Editing a nanobody against an Actinomycetes transcriptional regulator

The target was a transcriptional regulator from Actinomycetes, or possibly one domain of it: MSITFQPSDLFEGELDKSLLGPPLADVIGKEIPTRMAIPFTSDDSRILSGVWEADPGLSRWEFLERGEAIHVLEGRMVVTEDGGEPVSVEAGTSAIFPIGWQGTWEIHERIRKFFVIFTR

The starting nanobody, numbered sequentially along its chain, was: QVQLQESGGGLVQPGGSLRLSCAASGFISSIILLRWYRQAPGEEREFVAFIFSKDDRTNYADSVKGRFTISRDNGKNTLYLQMNSLKPEDTAVYFCVAFPRWADDSWGQGTQVTVSS

Folding the sequences together gives this model.
Amino acid sequence: MSITFQPSDLFEGELDKSLLGPPLADVIGKEIPTRMAIPFTSDDSRILSGVWEADPGLSRWEFLERGEAIHVLEGRMVVTEDGGEPVSVEAGTSAIFPIGWQGTWEIHERIRKFFVIFTR
Amino acid sequence: QVQLQESGGGLVQPGGSLRLSCAASGFISSIILLRWYRQAPGEEREFVAFIFSKDDRTNYADSVKGRFTISRDNGKNTLYLQMNSLKPEDTAVYFCVAFPRWADDSWGQGTQVTVSS
Repeated sequence: MSITFQPSDLFEGELDKSLLGPPLADVIGKEIPTRMAIPFTSDDSRILSGVWEADPGLSRWEFLERGEAIHVLEGRMVVTEDGGEPVSVEAGTSAIFPIGWQGTWEIHERIRKFFVIFTR
Repeated sequence: QVQLQESGGGLVQPGGSLRLSCAASGFISSIILLRWYRQAPGEEREFVAFIFSKDDRTNYADSVKGRFTISRDNGKNTLYLQMNSLKPEDTAVYFCVAFPRWADDSWGQGTQVTVSS
């Protein structure tokens, strides 16, 4: 059975609100509020998918045992892998952060994204 | 970081029951879901069950559906696995695993379950 949801509509229900934090993400400067819903998980919970939203701010990310694929619906950020060039990520952009990816996310406009988290 | 400690394992006859416990401490408010895994000698770790921390959604491996029940104790930060109608093939080390929002999975040390006549 397929599972469907509208990422633009998930925030009309109750969302799981939290502050972005370590060790997966280390916030640099002001706090970054987030909101999330996870309508899908695989039978063994190694794959999760849903909608994530975060306010502007700067954070460092270390995807050591998880990876993430995203498609951005709203907002804009710049992601920079360690040792690499900055990459603009905005509404309409898909990005994949493989297991082992390390770098920074600089959110300039509130991000709303579809995501799939996968674990080893 | 989340720290996990399993207990409740032991030796039981086929058809018997055991209840495993897992005490969680540390950044437990960050946990999205909790899992039980098991590993028999010489085999890969096998998913047994999970429960979401916020909405209590659960799922089970086909091999344990109808026999095992995962649950949480309100306010005690404790995960349980009620295992009924145990079979020799359920013999394994059982691990409690936490999936936090902002960290890699945290694993307990494991507790041995042996089902033998």

All structures and binding outcomes here were predicted by computation, and none was measured.

The first candidate changed S to N at position 30 and K to N at position 54, and computed binding went up. In CDR1, S30 had lacked a steady partner, while N30 grazed target S18 and P22. In CDR2, N54 gave up a salt bridge to target D16. These contacts did not explain the gain. The candidate became the template, the best design so far and the base for further edits.

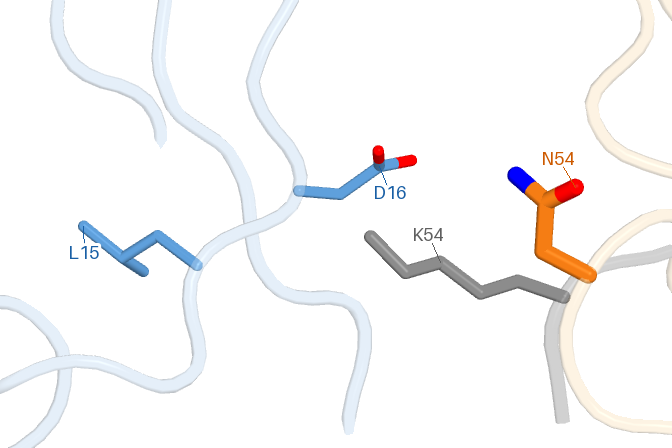
K to N at position 54 near target L15 and D16, with the old side chain gray, the new one orange and target residues blue. In every panel, a dashed line is a polar contact in that particular model; the text goes by what most predictions agree on, which may be fewer bonds.

Changing R to W at position 57 and R to Y at position 101 made a far poorer predicted binder. R57 had hydrogen-bonded to the backbone of target I38, and R101 in CDR3 had formed a salt bridge with target D16. The candidate could not be placed reliably, leaving the rings' contacts unknown.

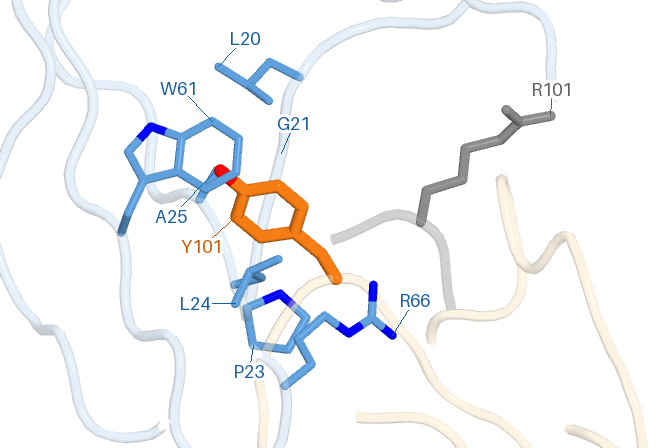
R to Y at position 101, overlaid near target P23, L24 and R66.

With D to L at position 104 and D to K at position 105, computed binding fell sharply. D104 had hydrogen-bonded to the backbone of target E65 and R66, which a leucine side chain cannot do, while D105 had only brushed R66. No dependable complex emerged.

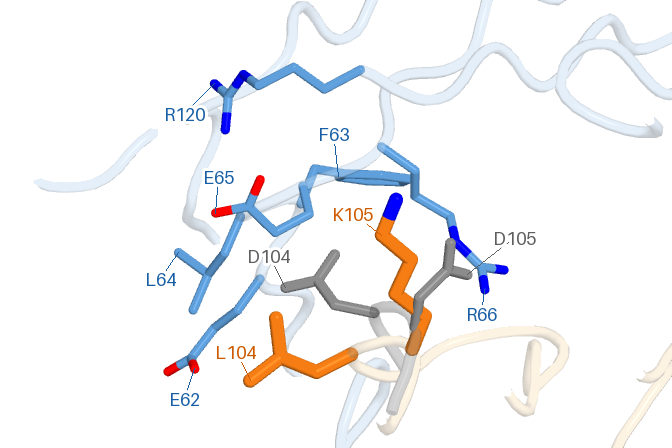
D to L at position 104 and D to K at position 105, overlaid near target E65 and R66.

The edits F to L at position 50 and F to Y at position 52 were expected to hurt greatly. In CDR2, F50 had covered target T41 and D43 through S45, and F52 had rested on target I38 and T41. Removing one ring or adding a hydroxyl to the other may have spoiled that fit, though the new arrangement was uncertain.

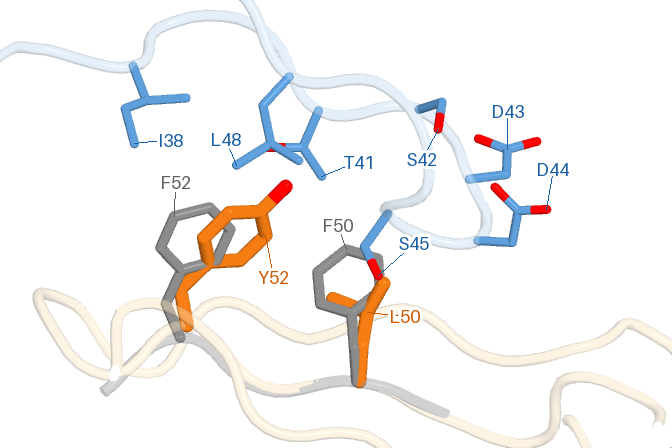
F to L at position 50 and F to Y at position 52, overlaid near target I38, T41 and S45.

Computed binding dropped steeply with R to F at position 57 and D to F at position 104. Both old residues had hydrogen-bonded to target backbone. Phenylalanine has no polar side-chain group, a plausible cause, but no trustworthy placement confirmed it.

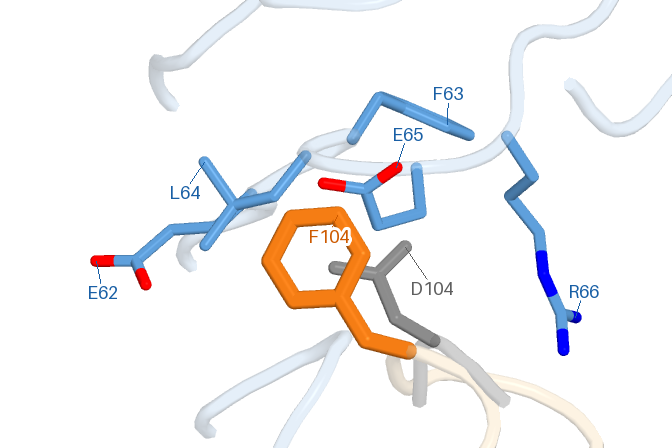
D to F at position 104, overlaid near target L64, E65 and R66.

A candidate with F to P at position 52 and P to I at position 100 was a much poorer predicted binder. It lost the ring against target I38 and T41, and the proline whose backbone had bonded to target R66. Proline restricts backbone shape, so either loop may have been distorted; the new contacts were unresolved.

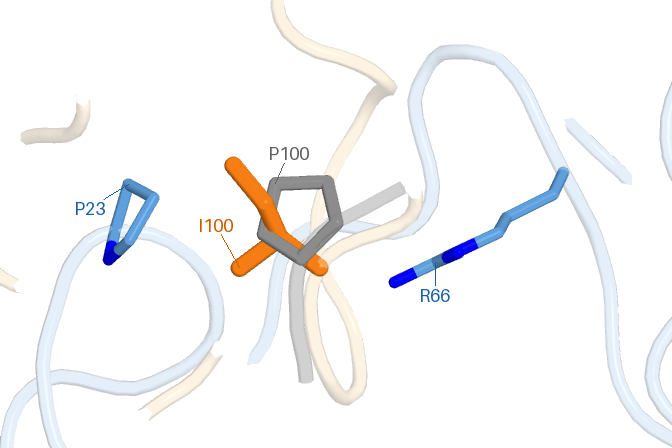
P to I at position 100, near target P23 and R66.

Pairing F to S at position 52 with R to F at position 101 lowered computed binding. Serine was probably too small to cover target I38 and T41, and phenylalanine could not keep the salt bridge to target D16. The modelled complex was too uncertain to say more.

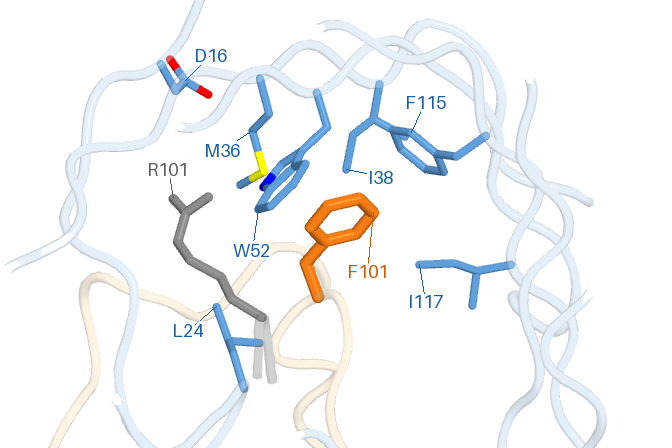
R to F at position 101, near target D16, L24 and M36.

The combination of R to Y at position 35 and R to K at position 57 was expected to hurt. R35 had hydrogen-bonded to both the side chain and backbone of target S45, and R57 to the backbone of target I38. Arginine's long, forked donor group may have suited these sites, but the replacements could not be located confidently.

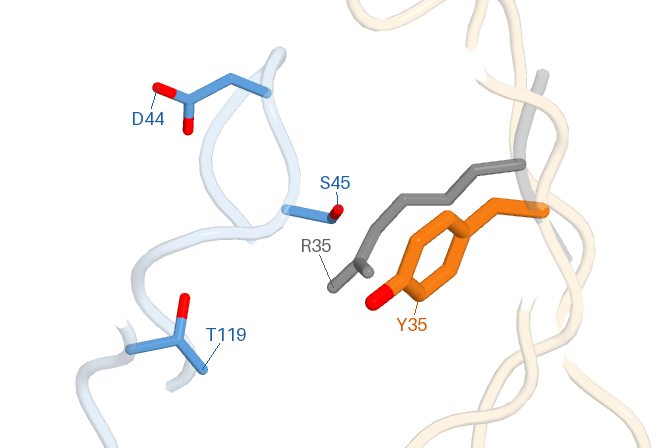
R to Y at position 35, near target D44 and S45.

With R to F at position 101 and A to L at position 103, computed binding rose sharply. Both old residues had bonded through their backbones to target R66, and R101 had paired with target D16. Now F101 only grazed target P23 and E65, and L103 brushed target L64. The nanobody shifted, bringing its N30 against target L20 and G21 and into a hydrogen bond with the L19 backbone, while its P100 and W102 lost hydrogen bonds. The gain may have come from this repositioning, since the new side chains touched so little. Both edits entered the template.

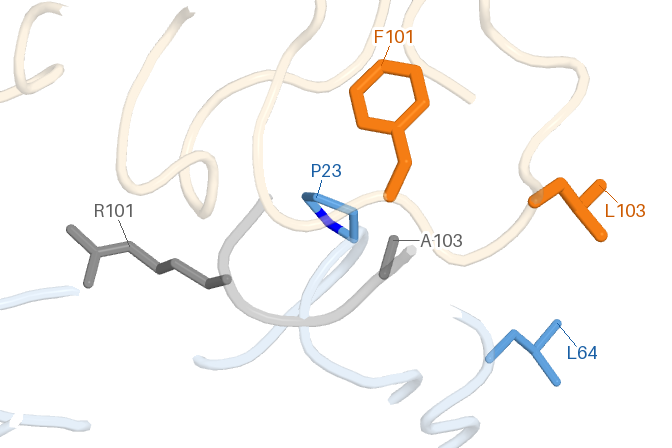
R to F at position 101 and A to L at position 103, overlaid near target P23 and L64.

Changing R to Y at position 35 and D to G at position 104 sent computed binding far down. Y35 bonded to target T41 in place of S45, and the nanobody moved, taking its L33 off target S45 and its F47 off target D44. G104 removed a like-charge pairing with target E65, but also the packing there.

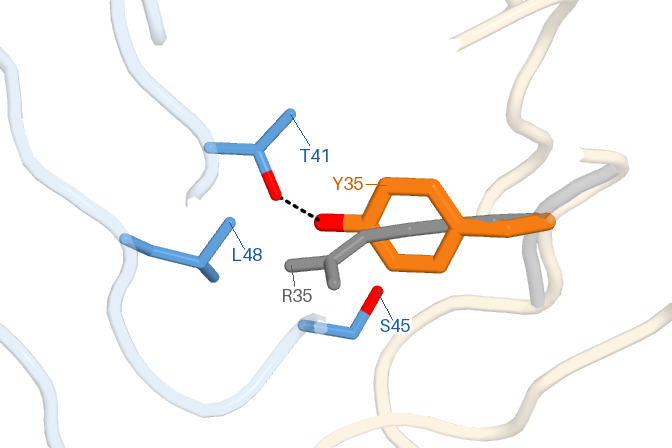
R to Y at position 35, overlaid near target T41, S45 and L48.

The edits F to Y at position 99 and P to S at position 100 gave a far poorer predicted binder. F99 had nestled among target L48, R66, I117 and T119, and P100 had lain against target P23, L24 and R66. Hydroxyls may have suited these partly hydrophobic surfaces badly, although no reliable structure showed this.

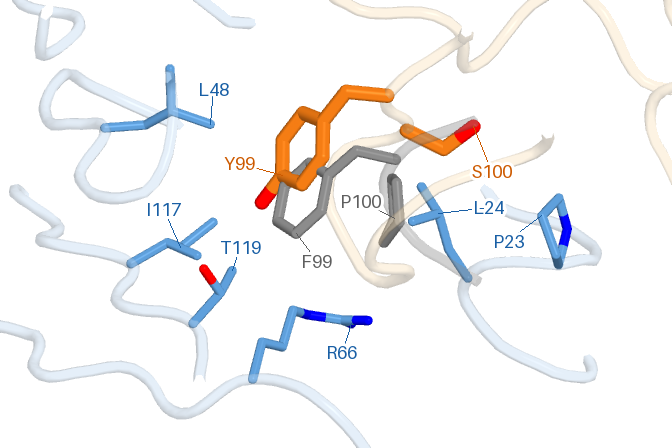
F to Y at position 99 and P to S at position 100, near target L24, L48 and R66.

Together, R to V at position 35 and F to L at position 50 were expected to hurt badly. Both old residues had engaged target S45, and valine could not replace arginine's hydrogen bonds. Where the candidate sat was unclear.

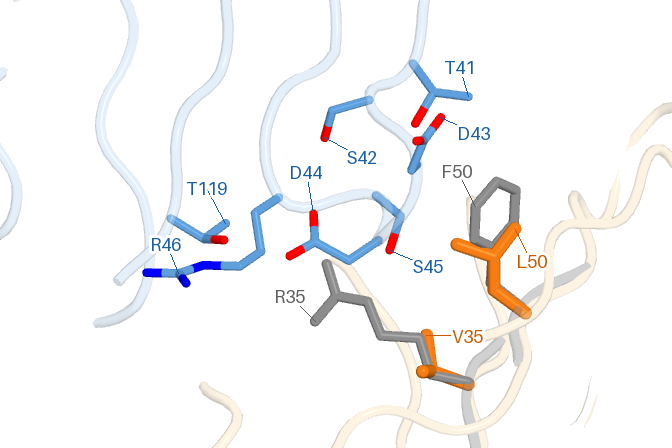
R to V at position 35 and F to L at position 50, overlaid near target T41, D44 and S45.

Computed binding fell heavily after F to H at position 50 and F to E at position 99. Histidine offered a smaller, more polar ring to target T41, D44 and S45, and glutamate put a charge where phenylalanine had met target L48 and I117. Either could have been costly, and no convincing complex resulted.

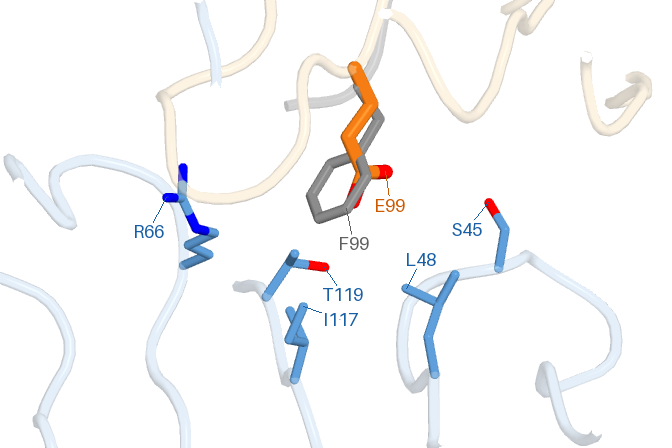
F to E at position 99, overlaid near target L48, R66 and I117.

A candidate carrying F to V at position 50 and R to H at position 57 was a much poorer predicted binder. The shorter side chains perhaps could not preserve the packing around target T41 or the bond to the I38 backbone, though their placement was uncertain.

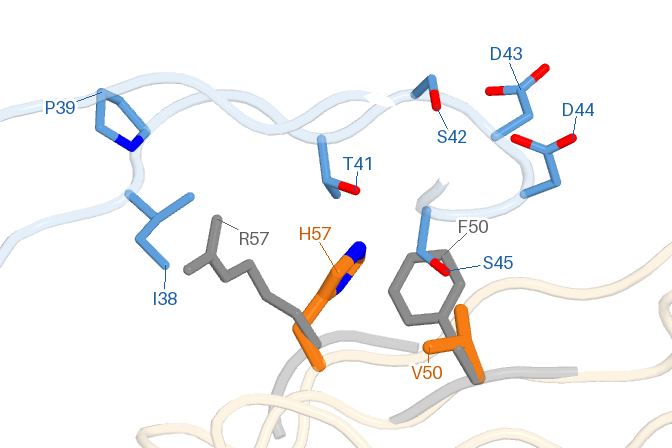
F to V at position 50 and R to H at position 57, overlaid near target I38 and T41.

With N to S at position 30 and W to Y at position 102, computed binding went down. S30 kept the bond to the backbone of target L19 and added others to G21 and P22. Y102 lay on target L64, whereas W102 had lain on target D26. Elsewhere, binder F52 lost its packing on target L48, and binder N59 on target D43. Extra hydrogen bonds thus did not guarantee a better prediction.

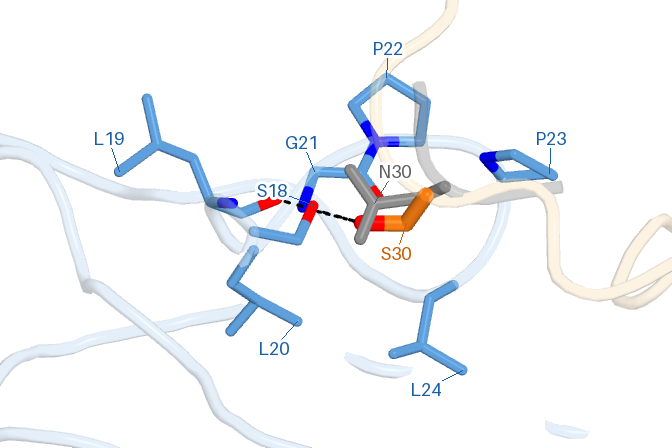
N to S at position 30, near target L19, G21 and P22.

Changing N to D at position 30 and F to S at position 99 was expected to hurt severely. Aspartate lacks the amide donor that may have served the backbone of target L19, and serine probably left a gap beside target L48 and I117. Neither new residue could be placed with confidence.

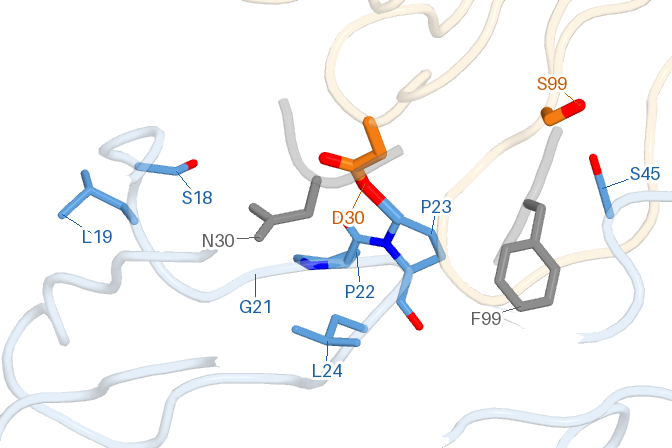
N to D at position 30 and F to S at position 99, near target L19, G21 and S45.

Computed binding dropped greatly with R to G at position 35 and N to R at position 59. Glycine removed the side chain that had bonded to target S45, and a bulkier residue replaced the asparagine bonded to the backbone of target D43. The resulting geometry was unreliable.

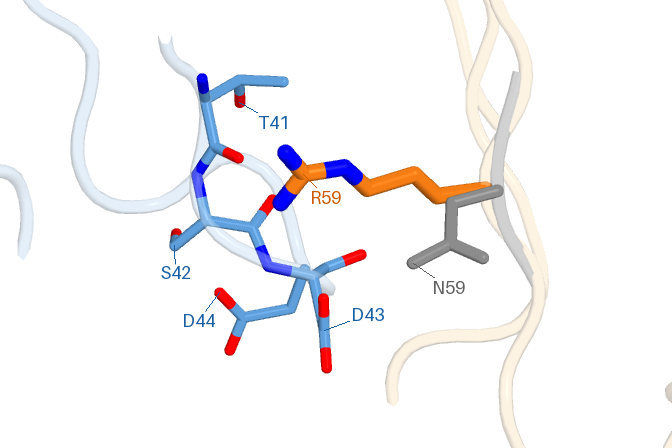
N to R at position 59, overlaid near target D43 and D44.

The edits T to K at position 58 and W to N at position 102 made a better predicted binder. Neither residue at position 58 touched the target steadily. N102 traded packing on target D26 for a hydrogen bond to the backbone of target P23. Binder V2 also settled against P23, and binder F50 regained target D43, while N30 left target L20. The new bond may have helped, but neither edit was tested alone. Both were kept.

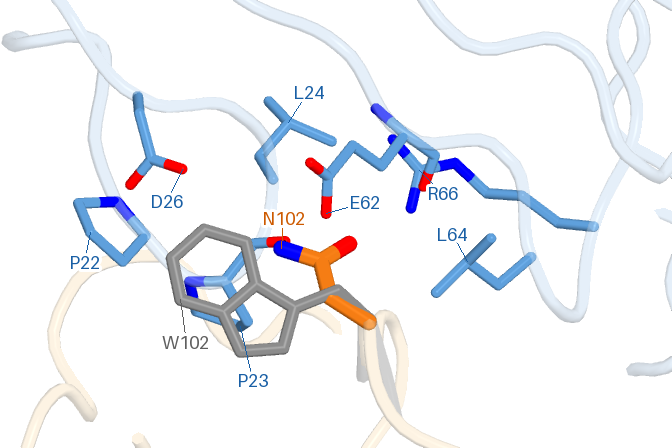
W to N at position 102, near target P23 and D26.

That candidate was the best overall, a far better predicted binder than the start, with a moderately confident interface. It carried N30, N54, K58, F101, N102 and L103: QVQLQESGGGLVQPGGSLRLSCAASGFISNIILLRWYRQAPGEEREFVAFIFSNDDRKNYADSVKGRFTISRDNGKNTLYLQMNSLKPEDTAVYFCVAFPFNLDDSWGQGTQVTVSS

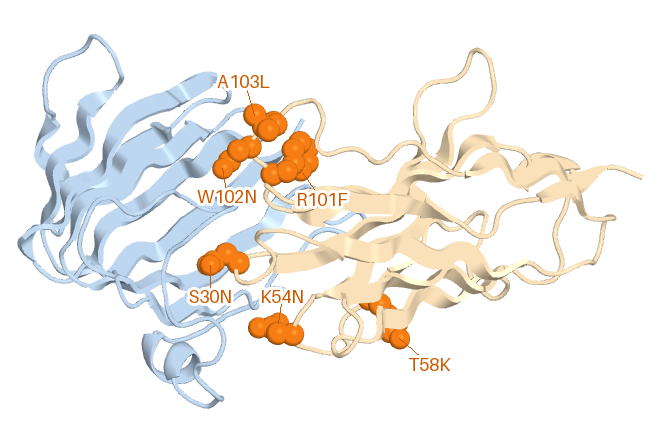
The whole final complex, with the target pale blue, the binder pale orange and side chains that differ from the start as orange spheres.

Because edits always came in pairs, the preferences at single positions remained inferences. The predictions favored phenylalanine at binder positions 50 and 52, covering target I38, T41 and the loop through S45, and at position 99, against target L48 and I117, with proline beside it at 100. They also favored hydrogen-bonding residues facing target backbone: binder R35 at S45, R57 at I38, N59 at D43, N30 at L19 and N102 at P23. Salt bridges to target D16 appeared dispensable, and hydrophobic residues at binder positions 101 and 103 were favored together. The predictions argued against shrinking F50, F52 or F99 or making them polar, and against replacing R35, R57 or D104, since every candidate that did so was a poorer predicted binder.